Side-chain swaps in a minibinder against a bacterial GTP-binding protein

The surface this binder covers is mostly helical, a patch of leucine, alanine and aromatic side chains bordered by charged and polar ones. It belongs to a GTP-binding protein from Pseudomonadota, possibly a single domain of it.

Target sequence: MQVDHHDLYQEFPEFKDAIEALKTSNAYFARQFASYSRLTGKVEDLEEHDMPVADFTMEDMKKQRVKLKDEIYHLLLAFRAGQQSVKA

The binder has 92 residues and faces the target with its first and third helices.

Starting binder sequence: SKEAYQALKYAKLSALLQVIDTEEGFKKLKKVVNDLLEIVKKYGDEYLREAMLKYLKFLIESLEEKIKNGEAEDFEIEELKFAKEMLKEVEQ

The predicted pose of the binder on its target:
Amino acid sequence: MQVDHHDLYQEFPEFKDAIEALKTSNAYFARQFASYSRLTGKVEDLEEHDMPVADFTMEDMKKQRVKLKDEIYHLLLAFRAGQQSVKA
Amino acid sequence: SKEAYQALKYAKLSALLQVIDTEEGFKKLKKVVNDLLEIVKKYGDEYLREAMLKYLKFLIESLEEKIKNGEAEDFEIEELKFAKEMLKEVEQ
Repeated sequence: MQVDHHDLYQEFPEFKDAIEALKTSNAYFARQFASYSRLTGKVEDLEEHDMPVADFTMEDMKKQRVKLKDEIYHLLLAFRAGQQSVKA
Repeated sequence: SKEAYQALKYAKLSALLQVIDTEEGFKKLKKVVNDLLEIVKKYGDEYLREAMLKYLKFLIESLEEKIKNGEAEDFEIEELKFAKEMLKEVEQ
């Protein structure tokens, strides 16, 4: 299986401006964004070096990455909803 | 309806994302968190429950760090008490 690049900007191109805004303005979002990046780096490093880790370890890390991605997506949706409904 | 519920859910999450570190921000935080707790209890939205757990744990960690560093304001001491109380409610 080919490892795809898991850059959140590439995965959510329609949310580029929201990602940049929330990374700057919201500490919780910034932490979740950083956690996704760190976990992605760990998974890619293990796959690149073909390391003999237990299967459940790799699967657990991939499941955690999916959960982080889903959370980030919903935070981006919430930000977008606030942008559409908030007026002075 | 499903559309109305989703709109309410994201409106509350958006409000949570916009809370600022002031006493007025804490007043808004209390309202939003209580509203979200009511939604979780009424609709059994497990995704929202987990999101609240993660947010509240982060908030507690952040406030405890401020207190440890002597940087917490009086309202932030009350905010920590509130966040711990809400965490217990969500964990049930």

All structures here are computed, and every verdict on binding rests on a prediction about the interface, not on a measurement. Each variant makes one swap in the parent, meaning the best design so far, and replaces it only by coming out ahead.

Q: Tyr10, on the binder's first helix, hydrogen-bonds to target His74 and lies against His74, Leu77 and Ala78. What does Tyr10Arg do?

A: It underperforms the parent in silico. No reliable bound arrangement emerges, so the reason is a guess: a flexible, charged side chain may suit this largely nonpolar spot poorly.

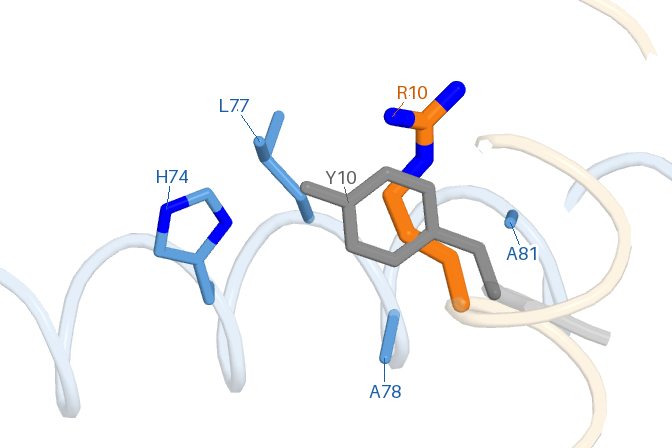
Tyr10Arg laid onto the parent's pose, with the old side chain gray, the new one orange, and target His74, Leu77, Ala78 and Ala81 blue. In every panel, a dashed line is a polar contact in that particular model; the description keeps to bonds found in a majority of the models.

Q: Phe58, on the binder's third helix, rests against target Ala27, Tyr28 and Arg31. How does Phe58Trp fare?

A: The prediction puts it about level with the parent. Tryptophan touches the same residues, although binder Lys54 loses contact with target Tyr28. The larger ring seems to fit without adding anything, and Phe58 stays.

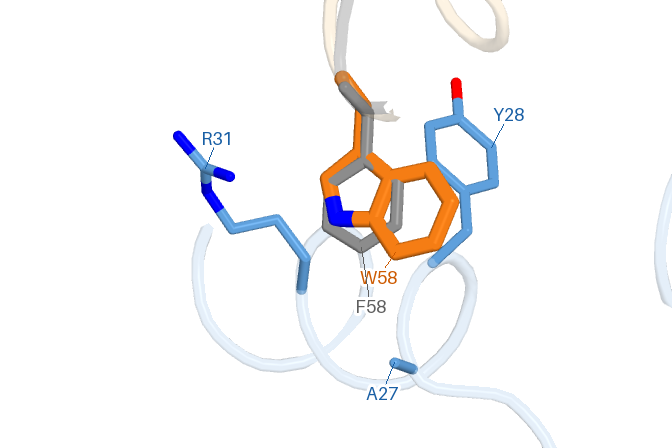
Phe58Trp beside target Ala27, Tyr28 and Arg31.

Q: What happens when Tyr10Trp enlarges the binder ring that meets target His74, Leu77 and Ala78?

A: This variant comes out behind in the prediction, and its placement on the target is uncertain. The fused rings may be too broad for the site.

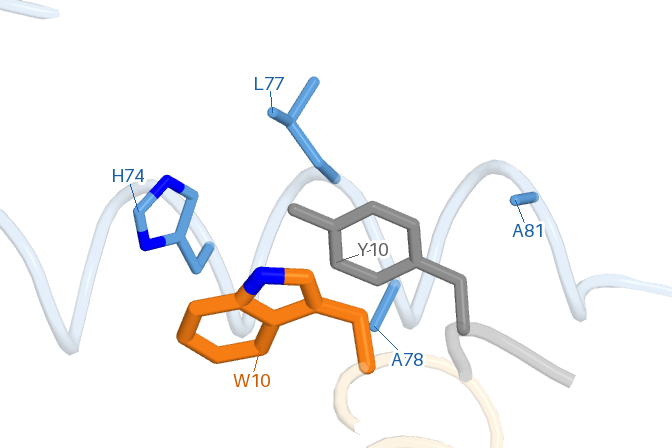
Tyr10Trp with target His74, Leu77, Ala78 and Ala81.

Q: Phe58Asn puts a small amide where the binder's ring covers target Ala27, Tyr28 and Arg31. What follows?

A: The swap underperforms in silico and yields no trustworthy model of the complex. Asparagine probably offers too little nonpolar surface to stand in for the ring.

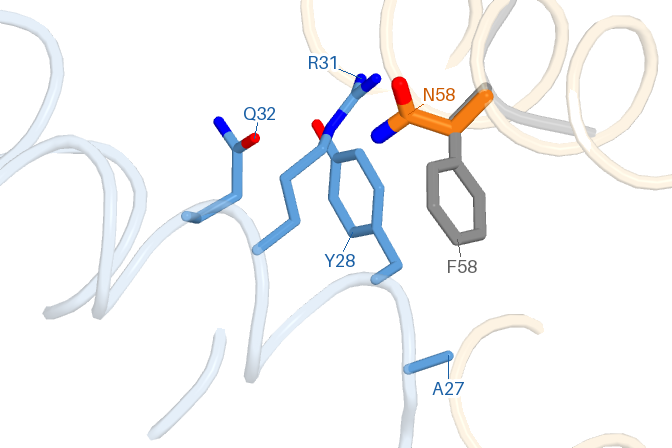
Phe58Asn overlaid on the parent's pose, near target Ala27, Tyr28, Arg31 and Gln32.

Q: Leu13, in the binder's first helix, only grazes target Ala78. Does Leu13Pro make a difference?

A: Yes, it comes out behind in the prediction, with no settled position on the target. Proline lacks the backbone hydrogen that a helix uses for bonding, so it may distort the helix carrying neighbouring interface residues.

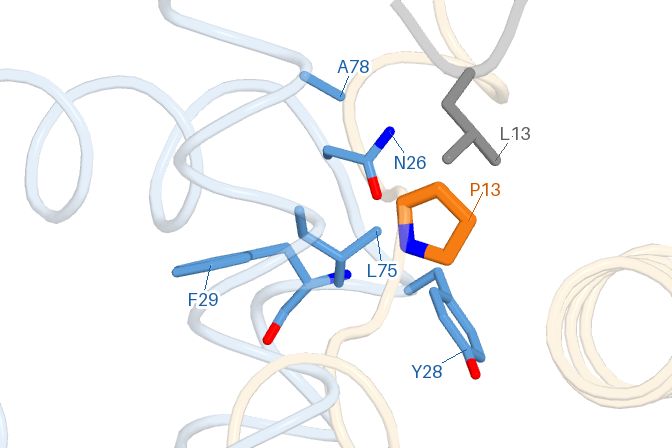
Leu13Pro placed on the parent's pose, with target Asn26, Tyr28, Phe29, Leu75 and Ala78.

Q: Binder Tyr10 offers target His74 a hydrogen bond as well as covering Leu77 and Ala78. Where does Tyr10Met land?

A: It roughly ties in silico, so the parent is kept. Methionine still touches target Leu77 and Ala78 but leaves His74, and binder Leu17 slips off target Leu22. Nonpolar contact of a suitable shape may matter more here than the hydrogen bond.

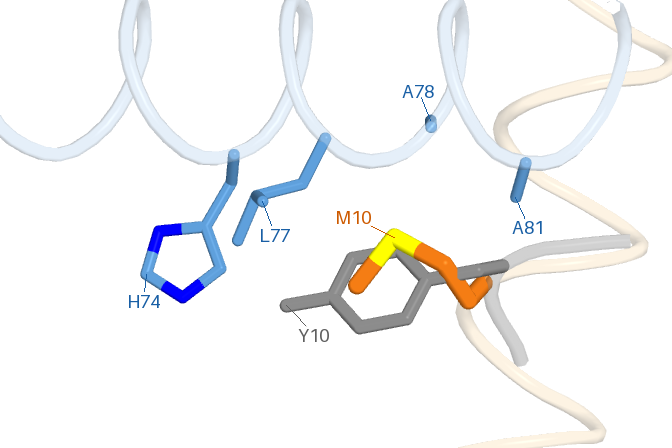
Tyr10Met alongside target His74, Leu77, Ala78 and Ala81.

Q: Phe58Ile trades the binder ring on target Ala27, Tyr28 and Arg31 for a branched hydrocarbon. How does it compare?

A: It underperforms the parent in silico, and the binder cannot be placed with confidence. Since tryptophan is tolerated, the site appears to favor a broad, flat face over hydrophobicity alone.

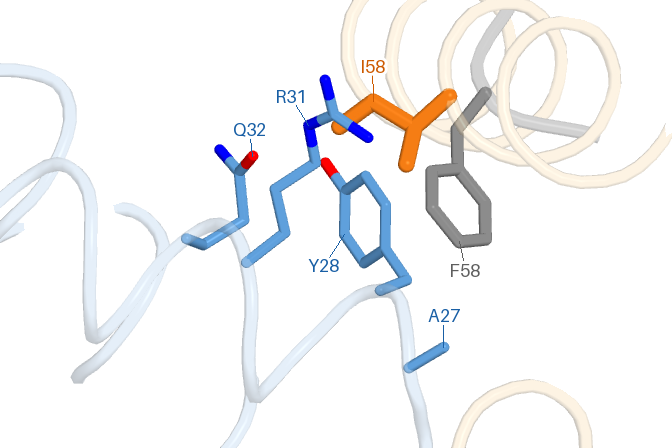
Phe58Ile near target Ala27, Tyr28, Arg31 and Gln32.

Q: Ser14, on the binder's first helix, touches target Ala78 and hydrogen-bonds to the backbone of Ala78 and Gly82. What comes of Ser14Tyr?

A: The variant outperforms in silico and becomes the parent. Tyrosine gives up those bonds and lies across target Ala78, Phe79 and Gly82, where glycine's lack of a side chain likely leaves room for a ring. Binder Leu13 also settles against Ala78. Together these seem to outweigh the packing lost by binder Tyr10 on target His74 and by binder Lys54 on target Tyr28.

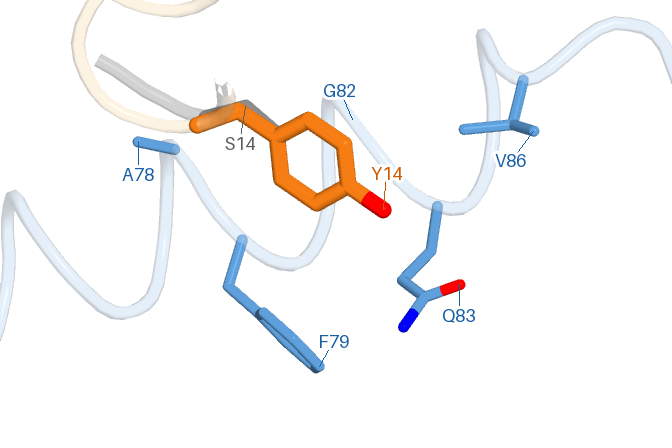
Ser14Tyr with target Ala78, Phe79, Gly82, Gln83 and Val86.

Q: With binder Tyr14 now covering target Ala78, Phe79 and Gly82, what is the effect of Tyr14Thr?

A: It comes out far behind in the prediction, with no dependable bound structure. Threonine keeps a hydroxyl but presumably cannot span the same surface, and its branching next to the backbone is unfavorable in helices.

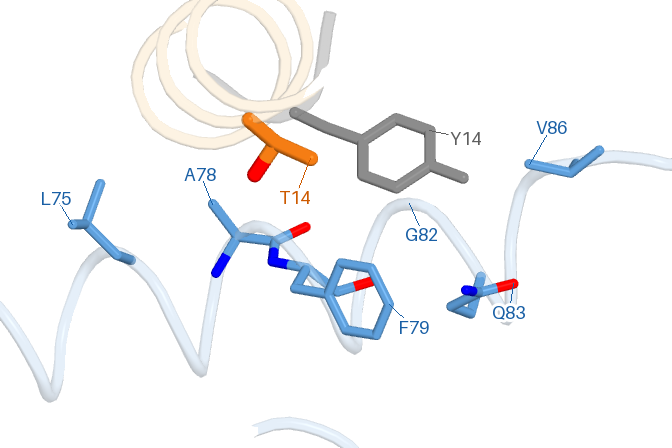
Tyr14Thr superimposed on the parent's pose, near target Ala78, Phe79, Gly82 and Gln83.

Q: Ala51, on the binder's third helix, makes only faint contact with target Tyr28. How does Ala51Phe turn out?

A: It outperforms by a wide margin in silico and is carried forward. The ring reaches target Tyr28, Glu71 and Leu75, apparently filling a gap between target helices that alanine's methyl group leaves open.

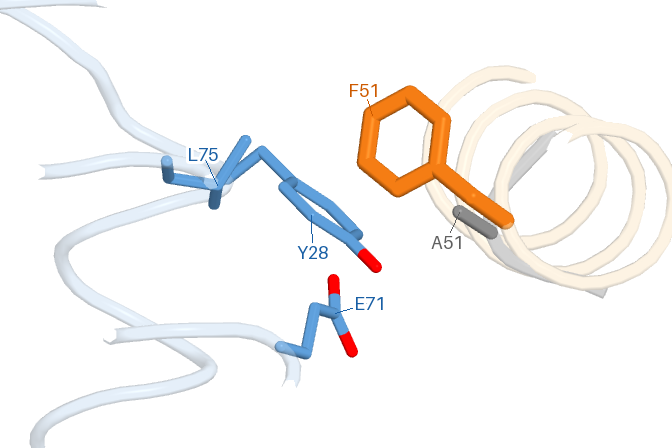
Ala51Phe among target Tyr28, Glu71 and Leu75.

Q: Tyr47, also on the binder's third helix, leans on target His74. What does Tyr47Glu change?

A: The predicted standing hardly moves, and the parent remains. Glutamate only brushes His74, which suggests that the tyrosine's contact contributes little.

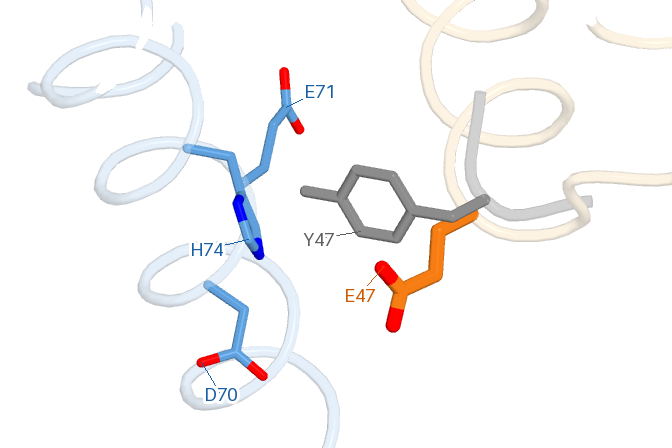
Tyr47Glu beside target Asp70, Glu71 and His74.

Q: In the parent carrying Ser14Tyr/Ala51Phe, binder Tyr10 hydrogen-bonds to target His74 and touches Leu77 and Ala78. How does Tyr10Trp do in this setting?

A: Again it comes out behind in the prediction. Tryptophan keeps Leu77 and Ala78 but drops the hydrogen bond. Methionine loses that bond at no clear cost in the starting design, so bulk or shape is probably part of the explanation.

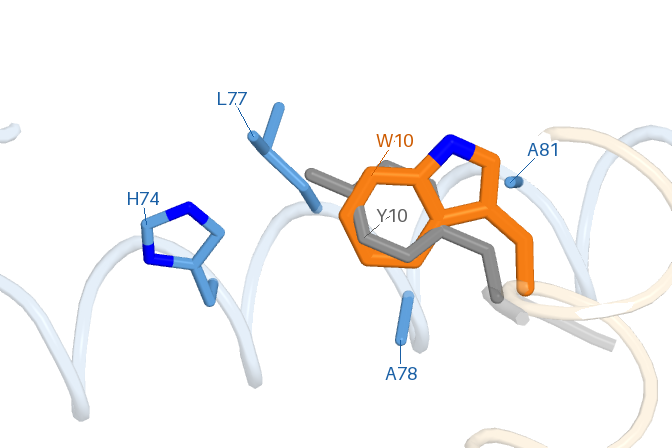
Tyr10Trp next to target His74, Leu77, Ala78 and Ala81.

Q: Binder Phe58 still covers target Ala27, Tyr28 and Arg31. What about Phe58Leu?

A: In silico it underperforms badly. Leucine holds on to Tyr28 and Arg31 but misses Ala27, and a hydrogen bond that this parent makes from binder Tyr14 to target Gln83 disappears. As with asparagine and isoleucine, the missing aromatic face is the likely cause.

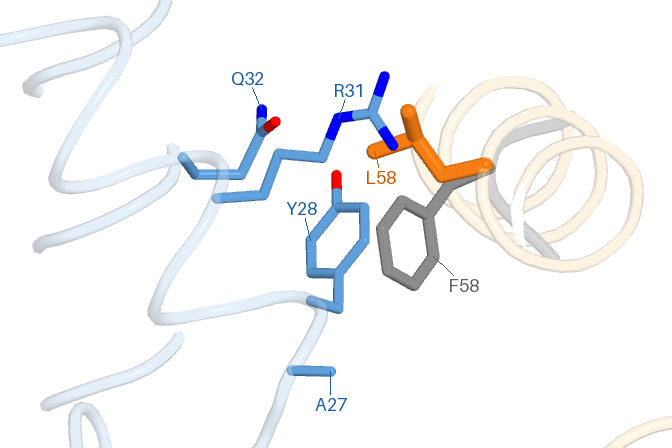
Phe58Leu with target Ala27, Tyr28, Arg31 and Gln32.

Q: Binder Leu13 now sits against target Ala78. How is Leu13Ser ranked?

A: The prediction leaves it far behind the parent. Serine hydrogen-bonds to target His74, while binder Tyr10 loses its own bond there and binder Leu17 parts from target Leu22. Binder Lys9 and Tyr10 gain packing against His74, as does binder Lys54 against target Tyr28. These gains seemingly cannot replace leucine's nonpolar bulk and its support for the helix.

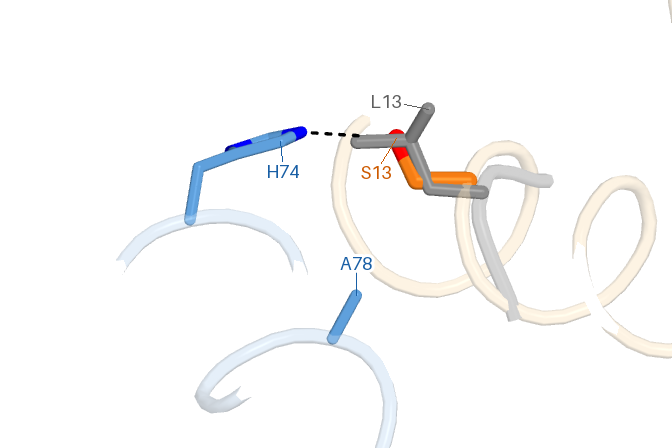
Leu13Ser near target His74 and Ala78.

Q: Glu61, on the binder's third helix, forms a salt bridge with target Arg31. What does Glu61Trp bring?

A: The variant underperforms heavily in silico. Tryptophan scarcely meets Arg31, and binder Leu13 loses its hold on target Ala78. Aromatic rings can stack on arginine, but here the opposite charge looks like the better partner.

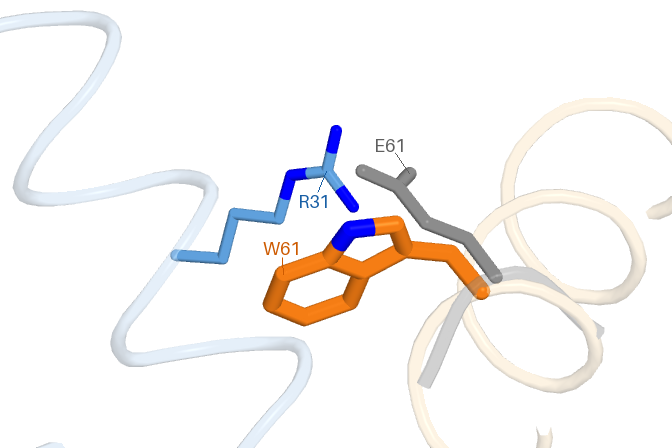
Glu61Trp beside target Arg31.

Q: Leu17, on the binder's first helix, nestles among target Leu22, Leu75 and Phe79, and its backbone hydrogen-bonds to target Asn26. What results from Leu17Ser?

A: It finishes a long way behind in the prediction. Serine only skims target Leu22, Ser25, Asn26 and Phe79, and the bond from binder Tyr10 to target His74 goes too. A small polar group probably leaves this hydrophobic hollow unfilled.

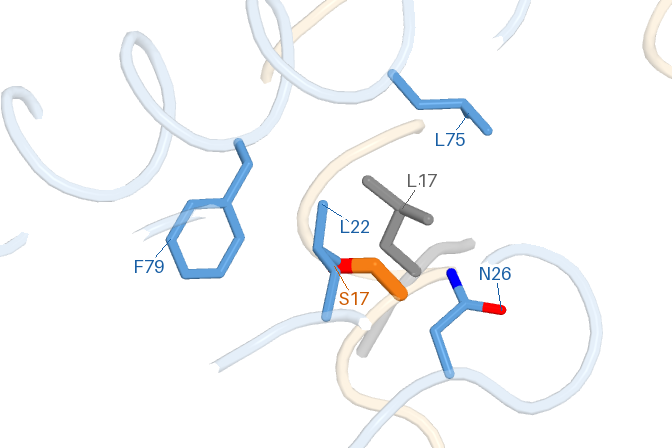
Leu17Ser with target Leu22, Asn26, Leu75 and Phe79.

Q: Binder Tyr47 rests on target His74. How does Tyr47Trp perform?

A: It comes out ahead in the prediction and takes over as parent. Tryptophan lies against target Glu71 and His74 and hydrogen-bonds to Asp70, plausibly thanks to its wider ring and its NH donor. A position that is indifferent to one swap can still gain from another.

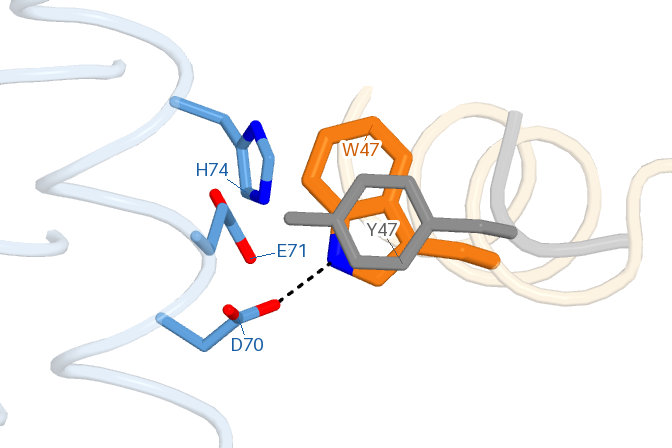
Tyr47Trp alongside target Asp70, Glu71 and His74.

Q: Binder Tyr14 spans target Ala78, Phe79 and Gly82 and hydrogen-bonds to Gln83. Where does Tyr14Ile stand?

A: It greatly underperforms in silico, retaining only the Phe79 contact. Like threonine, isoleucine is branched near the backbone and seems too short to cover this stretch of target helix.

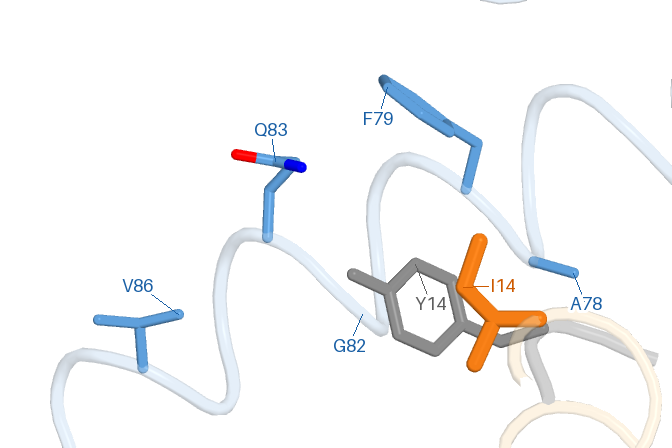
Tyr14Ile near target Ala78, Phe79, Gly82, Gln83 and Val86.

Q: In this parent, binder Leu17 touches target Leu22 and Leu75, with its backbone bonded to Asn26. What does Leu17Phe do?

A: The swap comes out far behind in the prediction. Phenylalanine adds target Ala78 and Phe79 to leucine's partners, but the Asn26 bond is gone. Binder Tyr10 gains target Ala81 and binder Lys54 gains target Tyr28. Meanwhile Tyr10 loses its bond to target His74, and binder Tyr14 and Phe51 lose target Ala78 and Glu71, respectively. The ring may be too large, shifting the surrounding interface to make room.

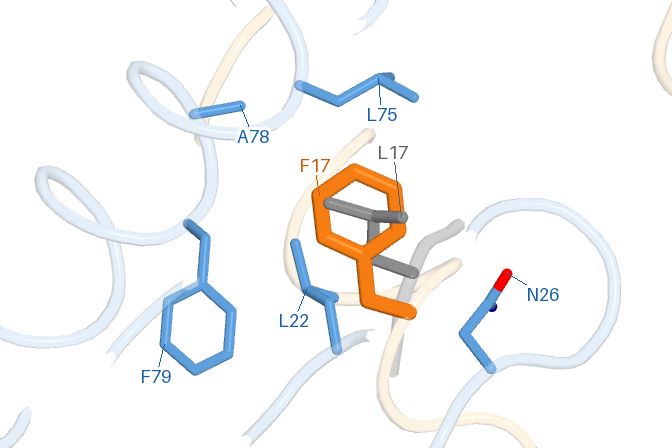
Leu17Phe among target Leu22, Asn26, Leu75, Ala78 and Phe79.

The best design overall is Ser14Tyr/Tyr47Trp/Ala51Phe, which far outperforms the starting design in silico and has a confidently predicted interface.

Final binder sequence: SKEAYQALKYAKLYALLQVIDTEEGFKKLKKVVNDLLEIVKKYGDEWLREFMLKYLKFLIESLEEKIKNGEAEDFEIEELKFAKEMLKEVEQ

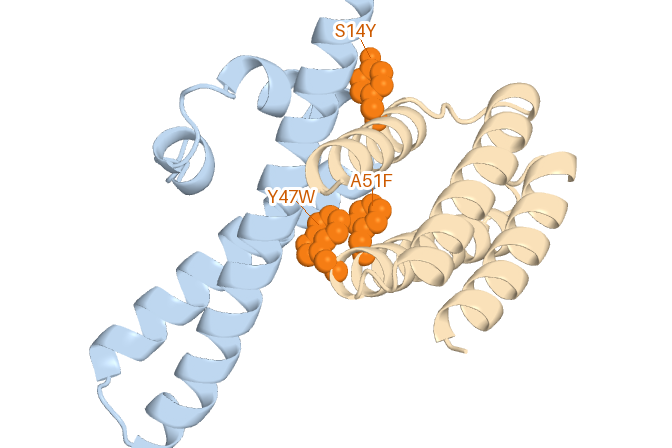
The whole final complex, with the target pale blue, the binder pale orange, and the side chains of Ser14Tyr/Tyr47Trp/Ala51Phe as orange spheres.

Against this target, the predictions favor aromatic and aliphatic side chains matched to the space available. On the binder's first helix, they prefer tyrosine at position 14, lying over target Ala78, Phe79 and Gly82 and bonding to Gln83, with leucine at binder positions 13 and 17. Position 10 suits tyrosine against target His74, Leu77 and Ala78, though methionine does about as well in the starting design.

On the binder's third helix, they favor tryptophan at 47 beside target Asp70, Glu71 and His74, phenylalanine at 51 between target Tyr28 and Leu75, and an aromatic ring at 58 over target Ala27, Tyr28 and Arg31. Binder Glu61 supplies a negative charge for Arg31. Binder Lys54 pairs with target Glu71 and binder Tyr55 touches target Tyr28, but no variant tests either position.

The predictions argue against proline or serine at binder position 13, arginine or tryptophan at 10, short branched residues at 14, nonaromatic residues at 58, and trading the salt bridge at 61 for bulk. At position 17 they disfavor both the smaller serine and the larger phenylalanine, so added size appears to pay only where the target has room for it.